Side-chain preferences of a nanobody at a double zinc ribbon protein

A glutamate in a loop, met by both a basic and an acidic side chain of the starting nanobody, distinguishes this site on a bacterial double zinc ribbon domain-containing protein. Helices supply much of the remaining surface, including several arginines. All structures and binding effects described here are computed predictions, and experiments might show otherwise. Residues are numbered sequentially along each chain, not by an antibody scheme.

The target sequence is: MRLNSEGIRRDELAFTLRNRYKVQSARRIDACLLCRRPHVNEAALCDVCYSTLEGEELELATCWLRGTAP

The starting nanobody is: EVQLVESGGGVVQPGRSLRLSCAASGFNLRYNRMSWVRQAPGKGLEWIGDITFDGITEYNPSLKSLVTISRDDSTNTLYLQMNSLRAEDTAIYYCAKSDFLGGIRFTLWGKGTLVTVSS

Co-folded model of the target and the binder:
């Protein structure tokens, strides 16, 4: 069974956004970290999932969009 | 449905200016890096420039003085302003959703709009 056929849980998102390999891998295949739908931004999130971000999740994702993430 | 639709192409005289539009639906331009790319007849793709989510633009050095990319977040529309058009600017112009991972990559393309520069 392939581990990345389903998205990560929401409570794993902040941790995952600190993982350069996981974010960049999801960007390469154009698959949302949470829902696996295509058309992700540079934080590897689709618009719907990105729009739900607040607090730490939003701060980390914004770093990816800004090009300043780990 | 997620799509990009370019418009504003046509036949123009050399020396004139033209503004192309790219209407995005199904996603917000403001969260994404967007690019303009063109393909002249019989040639490969040529990157024109891009705009980041926070409005920072980068351009192909050979075109930098002739083009401007802008975005209107309220209408979810990307623009390419081209000035001092020349016959060599004849091409199909595409907007594209892009990603920069060690090089620019395009993950969604519009259908293109044809610009013909001729007397």
């Amino acid at each position: 069974m392939r581990l990345n056929s389903e998205g990560i849980r929401r409570d794993e998102l902040a941790f995952t956004l600190r993982n350069r390999y996981k974010v960049q891998s999801a960007r390469r295949i154009d698959a949302c970290l949470l829902c696996r739908r295509p058309h992700v931004n540079e934080a590897a999130l689709c618009d719907v999932c990105y729009s739900t971000l607040e607090g730490e999740e939003l701060e980390l994702a914004t770093c990816w969009l800004r090009g300043t993430a780990p | 449905e997620v799509q990009l639709v370019e418009s504003g192409g046509g036949v123009v005289q050399p020396g004139r200016s033209l503004r192309l539009s790219c209407a995005a639906s199904g996603f917000n331009l403001r969260y994404n890096r967007m690019s303009w790319v063109r393909q002249a007849p019989g040639k490969g793709l040529e990157w024109i420039g891009d705009i980041t989510f926070d409005g920072i633009t980068e351009y192909n050095p050979s075109l930098k003085s002739l083009v401007t990319i802008s975005r209107d977040d309220s209408t979810n529309t990307l623009y390419l302003q081209m000035n001092s058009l020349r016959a060599e600017d004849t091409a199909i112009y595409y907007c594209a959703k892009s990603d920069f991972l060690g090089g620019i990559r395009f993950t969604l393309w519009g259908k293109g709009t044809l610009v013909t520069v001729s007397s």

That glutamate, target Glu42, forms a salt bridge with binder Arg33 in CDR1. The rest of CDR1 meets target Asp47 and Tyr50, while CDR2 rests on target Leu65 and Arg66. CDR3 covers target residues that include Arg27, Arg28, Asp30 and His39. Each variant is made from, and compared with, the best design so far.

Y31V+K97Y+F100W+R105Q gives a large predicted loss. In the starting binder, Tyr31 lies against target Tyr50, Lys97 and Arg105 hydrogen-bond to the backbone of target Val40 and Arg28, respectively, and the Phe100 backbone bonds to target Arg27. The variant cannot be placed reliably on the target, and no single mutation can be blamed.

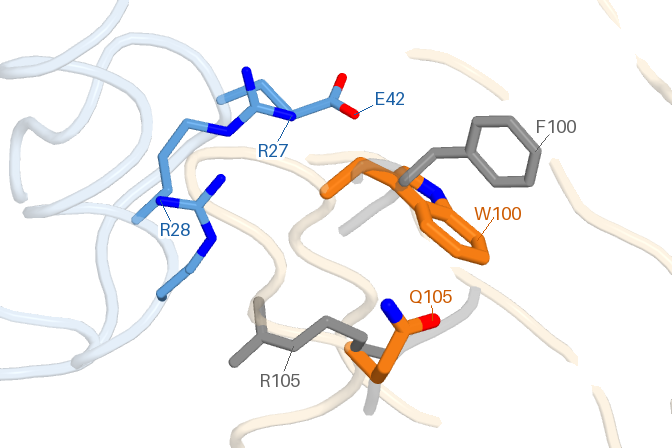
F100W and R105Q are laid onto the earlier pose near target Arg27, Arg28 and Glu42, with old side chains gray, new ones orange and target residues blue. These views use one predicted model apiece and draw its polar contacts as dashes; the description keeps to bonds found in a majority of the models.

N28H+Y31T+D99V+L101V gives a predicted gain and becomes the best design so far. Binder His28 keeps the hydrogen bonds to target Asp47 and adds packing, while Thr31 touches target Leu65 as well as Tyr50. In CDR3, Val101 stays on target Arg27 and Arg28 but leaves Gln24. Binder Val99 gives up a salt bridge to target Arg27 and rests against Glu42, removing a negative charge from beside it. Relief of that repulsion may help, although the mutations are not tested separately.

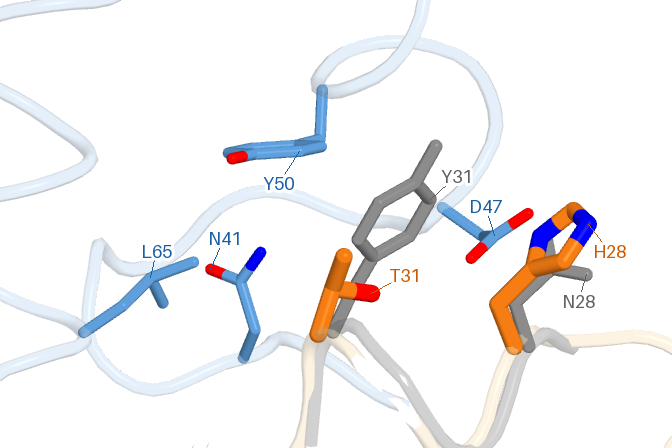
Y31T and N28H are shown with target Asn41, Asp47, Tyr50 and Leu65.

With R33Y, the result is a large predicted loss. The binder arginine lay against target Glu42 and paired with its charge, and the tyrosine variant has no dependable binding arrangement. A neutral ring cannot form that salt bridge, which suggests that the charge pair anchors CDR1.

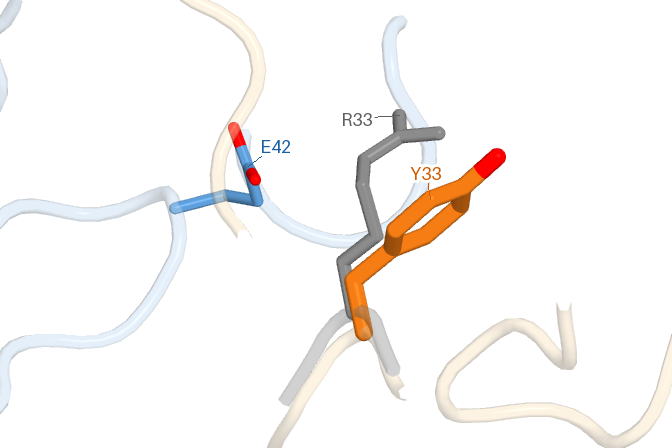
R33Y is shown with target Glu42.

E58N+F100V yields a predicted gain, and both mutations are kept. Binder position 58, in CDR2, has no persistent target contact in either form. Binder position 100 by now bonds to target Arg27 and Glu42 through its backbone, which valine does too. The aromatic ring thus appears dispensable, but the contacts do not explain the gain.

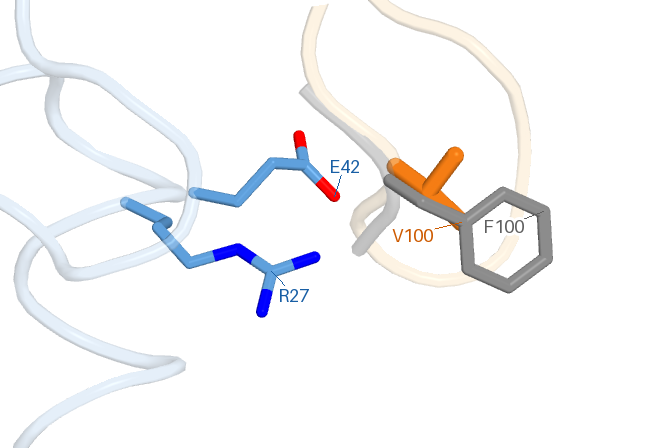
F100V appears with target Arg27 and Glu42.

T107A brings a large predicted loss. This CDR3 threonine sat against target Asp30, and with alanine the complex is no longer modelled with any certainty. The missing hydroxyl and methyl groups may support either that contact or the shape of the loop.

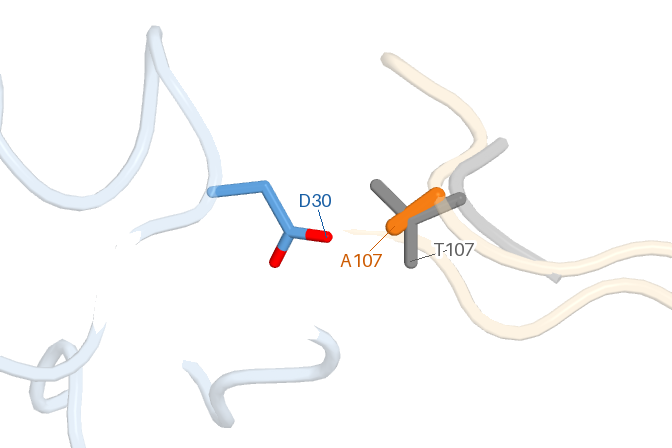
T107A is drawn with target Asp30.

For V99W, the outcome is a predicted loss. Where valine touched only target Glu42, tryptophan also reaches Arg27, and new hydrogen bonds appear elsewhere. However, binder Phe27 leaves target Asp47, binder His28 loses a hydrogen bond to it, and binder Thr31 leaves target Leu65. The bulky ring in CDR3 seems to shift CDR1 out of a better fit.

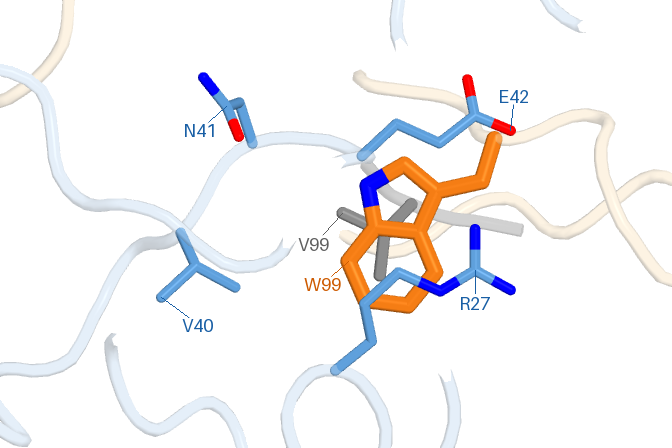
V99W is shown among target Arg27, Val40, Asn41 and Glu42.

F27M+R33S+F53L+L108Y produces a large predicted loss and no trustworthy placement. Beforehand, binder Phe27 touched target Asp47, binder Leu108 touched target His39, and binder Phe53 covered target Thr62, Leu65 and Arg66. Removing the salt bridge to target Glu42 is a plausible cause, given R33Y, but the other mutations may contribute.

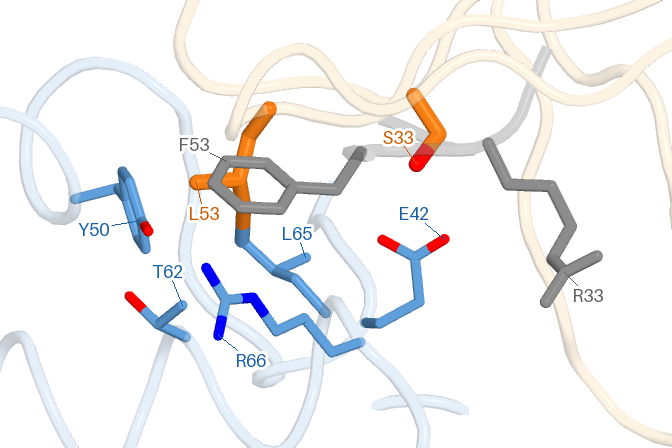
F53L and R33S appear with target Glu42, Tyr50, Thr62, Leu65 and Arg66.

R105Y leads to a large predicted loss. The CDR3 arginine hydrogen-bonded to the backbone of target Arg28, whereas tyrosine only grazes that residue. A long, flexible donor can probably reach a backbone carbonyl that a rigid ring cannot.

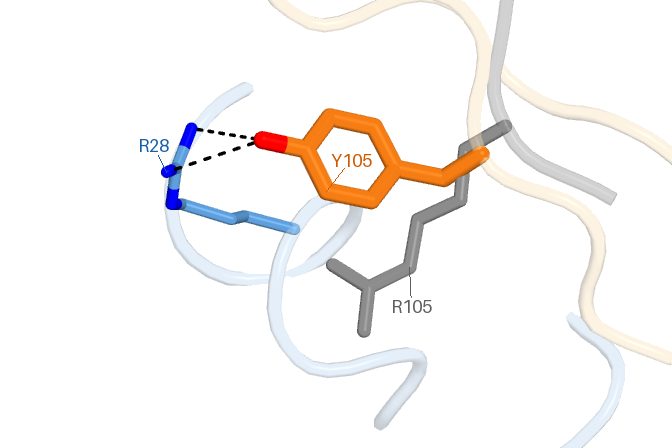
R105Y is drawn with target Arg28.

H28L results in a predicted loss. Leucine preserves the binder's backbone hydrogen bond to target Asp47 but loses the side-chain bond and the packing. Binder Thr31 picks up a bond to the same aspartate, apparently too little to offset a nonpolar side chain facing a carboxylate.

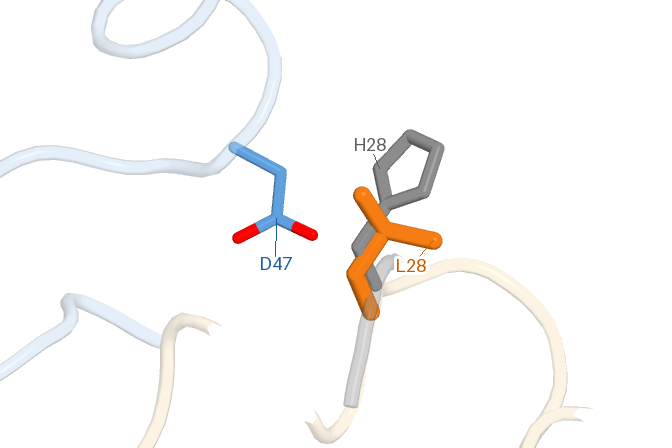
H28L is shown with target Asp47.

F27H leaves predicted binding essentially unchanged and is not adopted. Either ring lies against target Asp47. Binder His28 loses its contacts with that residue, while binder Thr31, Asn32 and Lys97 gain hydrogen bonds to target Asn41, Asp47 and His39, respectively. These changes may roughly cancel.

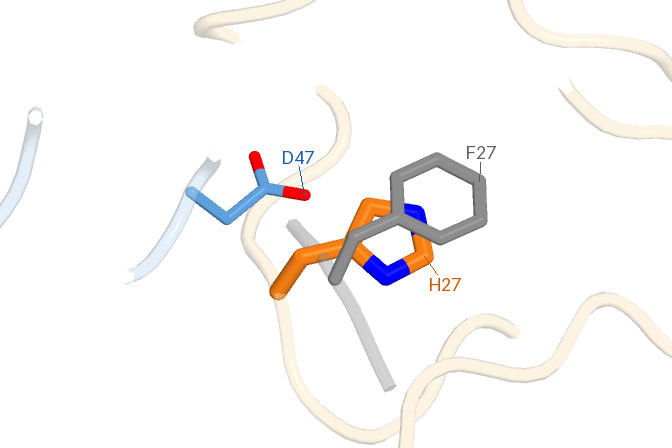
F27H appears with target Asp47.

S98Y causes a large predicted loss. Serine and tyrosine alike only skim target Glu42, so the contacts offer no explanation. One possibility is that CDR3 cannot hold a large ring here without changing shape.

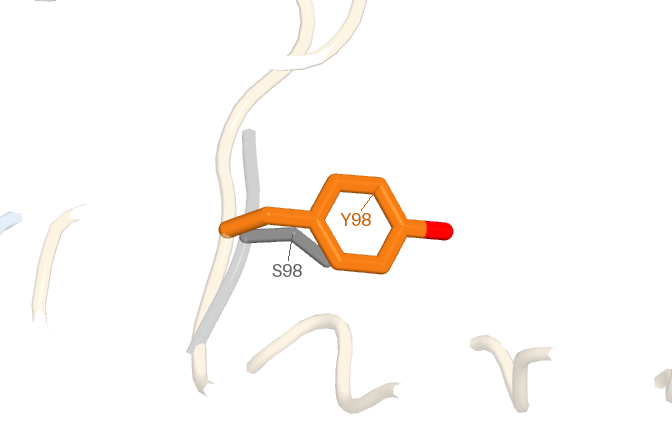
S98Y is shown with no target residue near enough to draw.

T52N earns a predicted gain and is carried forward. The CDR2 threonine had no lasting target contact, whereas asparagine just brushes target Leu65 and Arg66. Elsewhere, the backbone of binder Thr107 gains a hydrogen bond to target His39, so the benefit may come indirectly from how the nanobody sits.

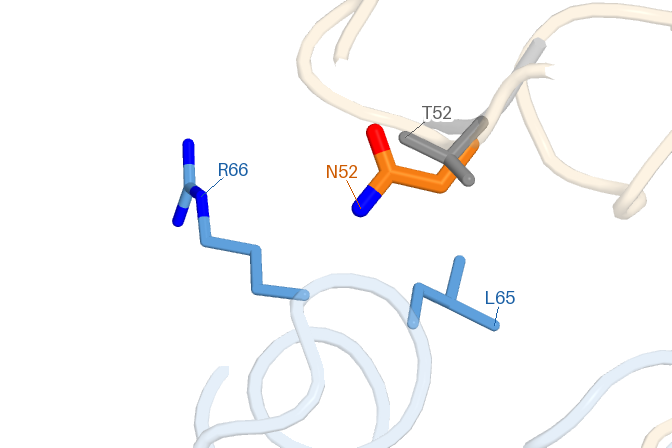
T52N is drawn with target Leu65 and Arg66.

F53W registers a predicted loss. Both rings lie on target Thr62, Leu65 and Arg66, so no change of partners accounts for it. The smaller phenyl ring may simply match this helical surface better.

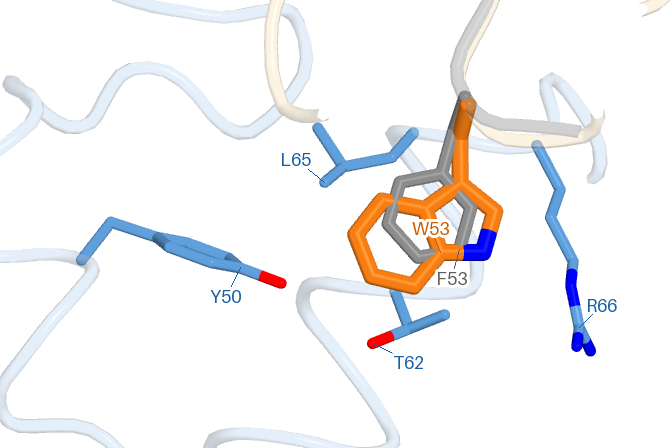
F53W is shown with target Tyr50, Thr62, Leu65 and Arg66.

T31F brings a predicted gain and joins the best design so far. Phenylalanine retains the threonine's contacts with target Tyr50 and Leu65, and its backbone adds a hydrogen bond to target Asn41. A nonpolar ring plausibly fills this hydrophobic patch more fully while settling the CDR1 backbone.

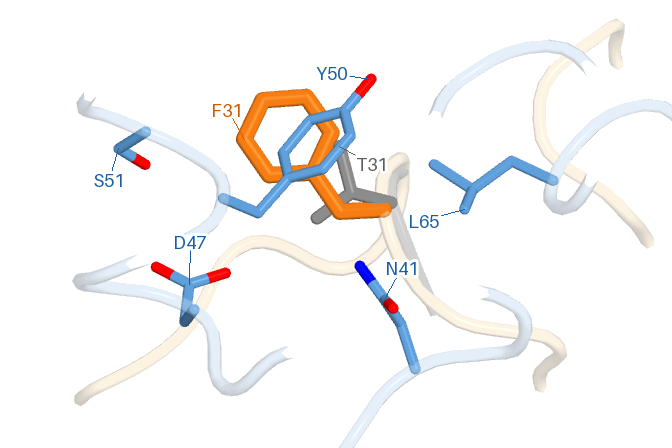
T31F appears among target Asn41, Asp47, Tyr50, Ser51 and Leu65.

From K97Y+V101D comes a predicted loss. Binder Tyr97 keeps the lysine's partners, target His39 and Val40, and extends to Asn41. Binder Asp101 trades packing on target Arg27 and Arg28 for a salt bridge to Arg28. Meanwhile, binder Val99 and Val100 lose their contacts with target Glu42. The new polar contacts may not repay what is displaced, though neither mutation is isolated.

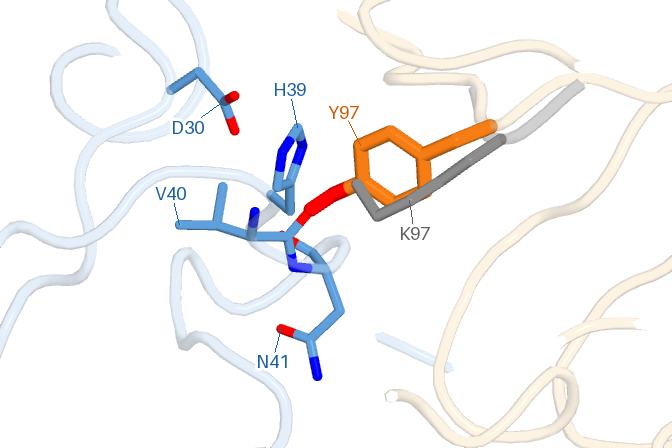
K97Y is drawn with target Asp30, His39, Val40 and Asn41.

S98K+T107I gives a large predicted loss, with no well-defined complex. Binder Ser98 had only marginal contact with target Glu42, as did binder Thr107 with target Asp30 and His39. Together with S98Y and T107A, this suggests that one or both small hydroxyl residues help to shape CDR3.

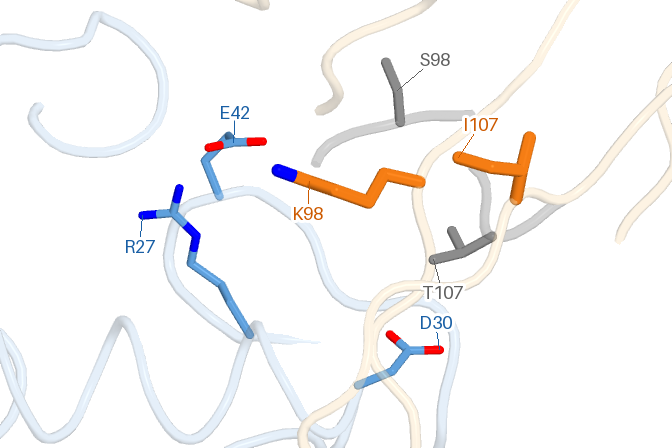
T107I and S98K are laid onto the earlier pose near target Arg27, Asp30 and Glu42.

H28L+F31Y+D54E+V100G amounts to a large predicted loss. Binder Leu28 again lacks the side-chain bond to target Asp47, and binder Tyr31 contacts Asp47 in place of target Leu65. Binder Glu54 preserves the aspartate's salt bridge to target Arg66, while binder Gly100 loses the backbone bond to target Arg27. H28L is unfavorable alone, and a more polar ring and a looser CDR3 may add to the cost.

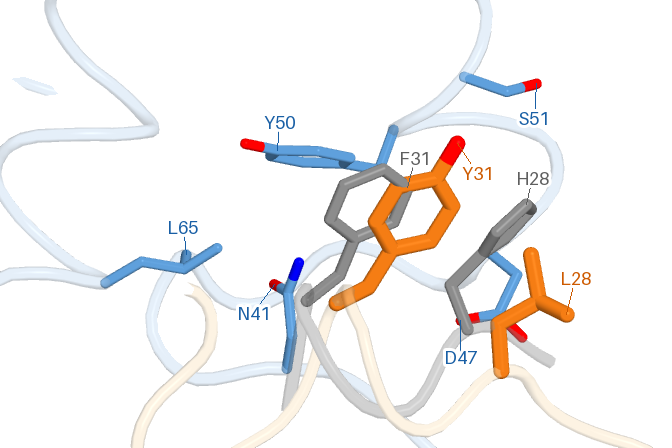
F31Y and H28L are shown with target Asn41, Asp47, Tyr50, Ser51 and Leu65.

The best design overall carries N28H+Y31F+T52N+E58N+D99V+F100V+L101V. It shows a large predicted gain over the start, and its interface is modelled with confidence.

Its sequence is: EVQLVESGGGVVQPGRSLRLSCAASGFHLRFNRMSWVRQAPGKGLEWIGDINFDGITNYNPSLKSLVTISRDDSTNTLYLQMNSLRAEDTAIYYCAKSVVVGGIRFTLWGKGTLVTVSS

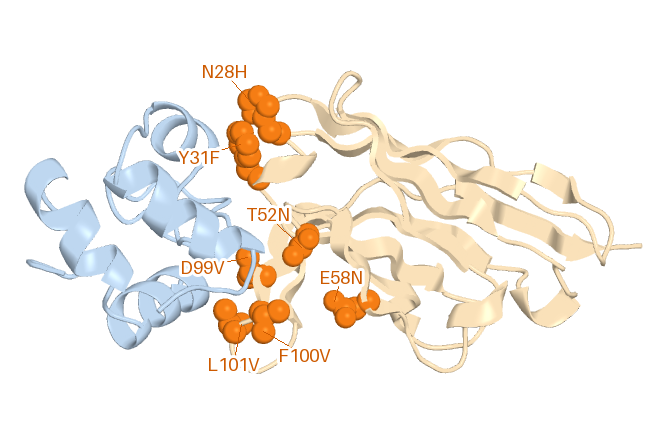
The whole final complex is shown with the target pale blue, the binder pale orange and the side chains that differ from the start as orange spheres.

The predictions favor a binder that meets target Glu42 with Arg33, target Asp47 with a hydrogen-bonding side chain such as His28, and the backbone of target Arg28 with Arg105. They favor phenylalanine at binder positions 31 and 53, over the patch around target Tyr50 and Leu65, and asparagine at binder position 52. Valines at binder positions 99 to 101 suit target Glu42, Arg27 and Arg28, although their support comes mainly from combined mutations. Binder Lys97 holds the backbone of target Val40 and binder Asp54 pairs with target Arg66, but neither is varied alone. The predictions argue against replacing binder Ser98, Thr107 or either of these arginines, against leucine at binder position 28, and against tryptophan at 53 or 99, even where the larger ring reaches more of the target.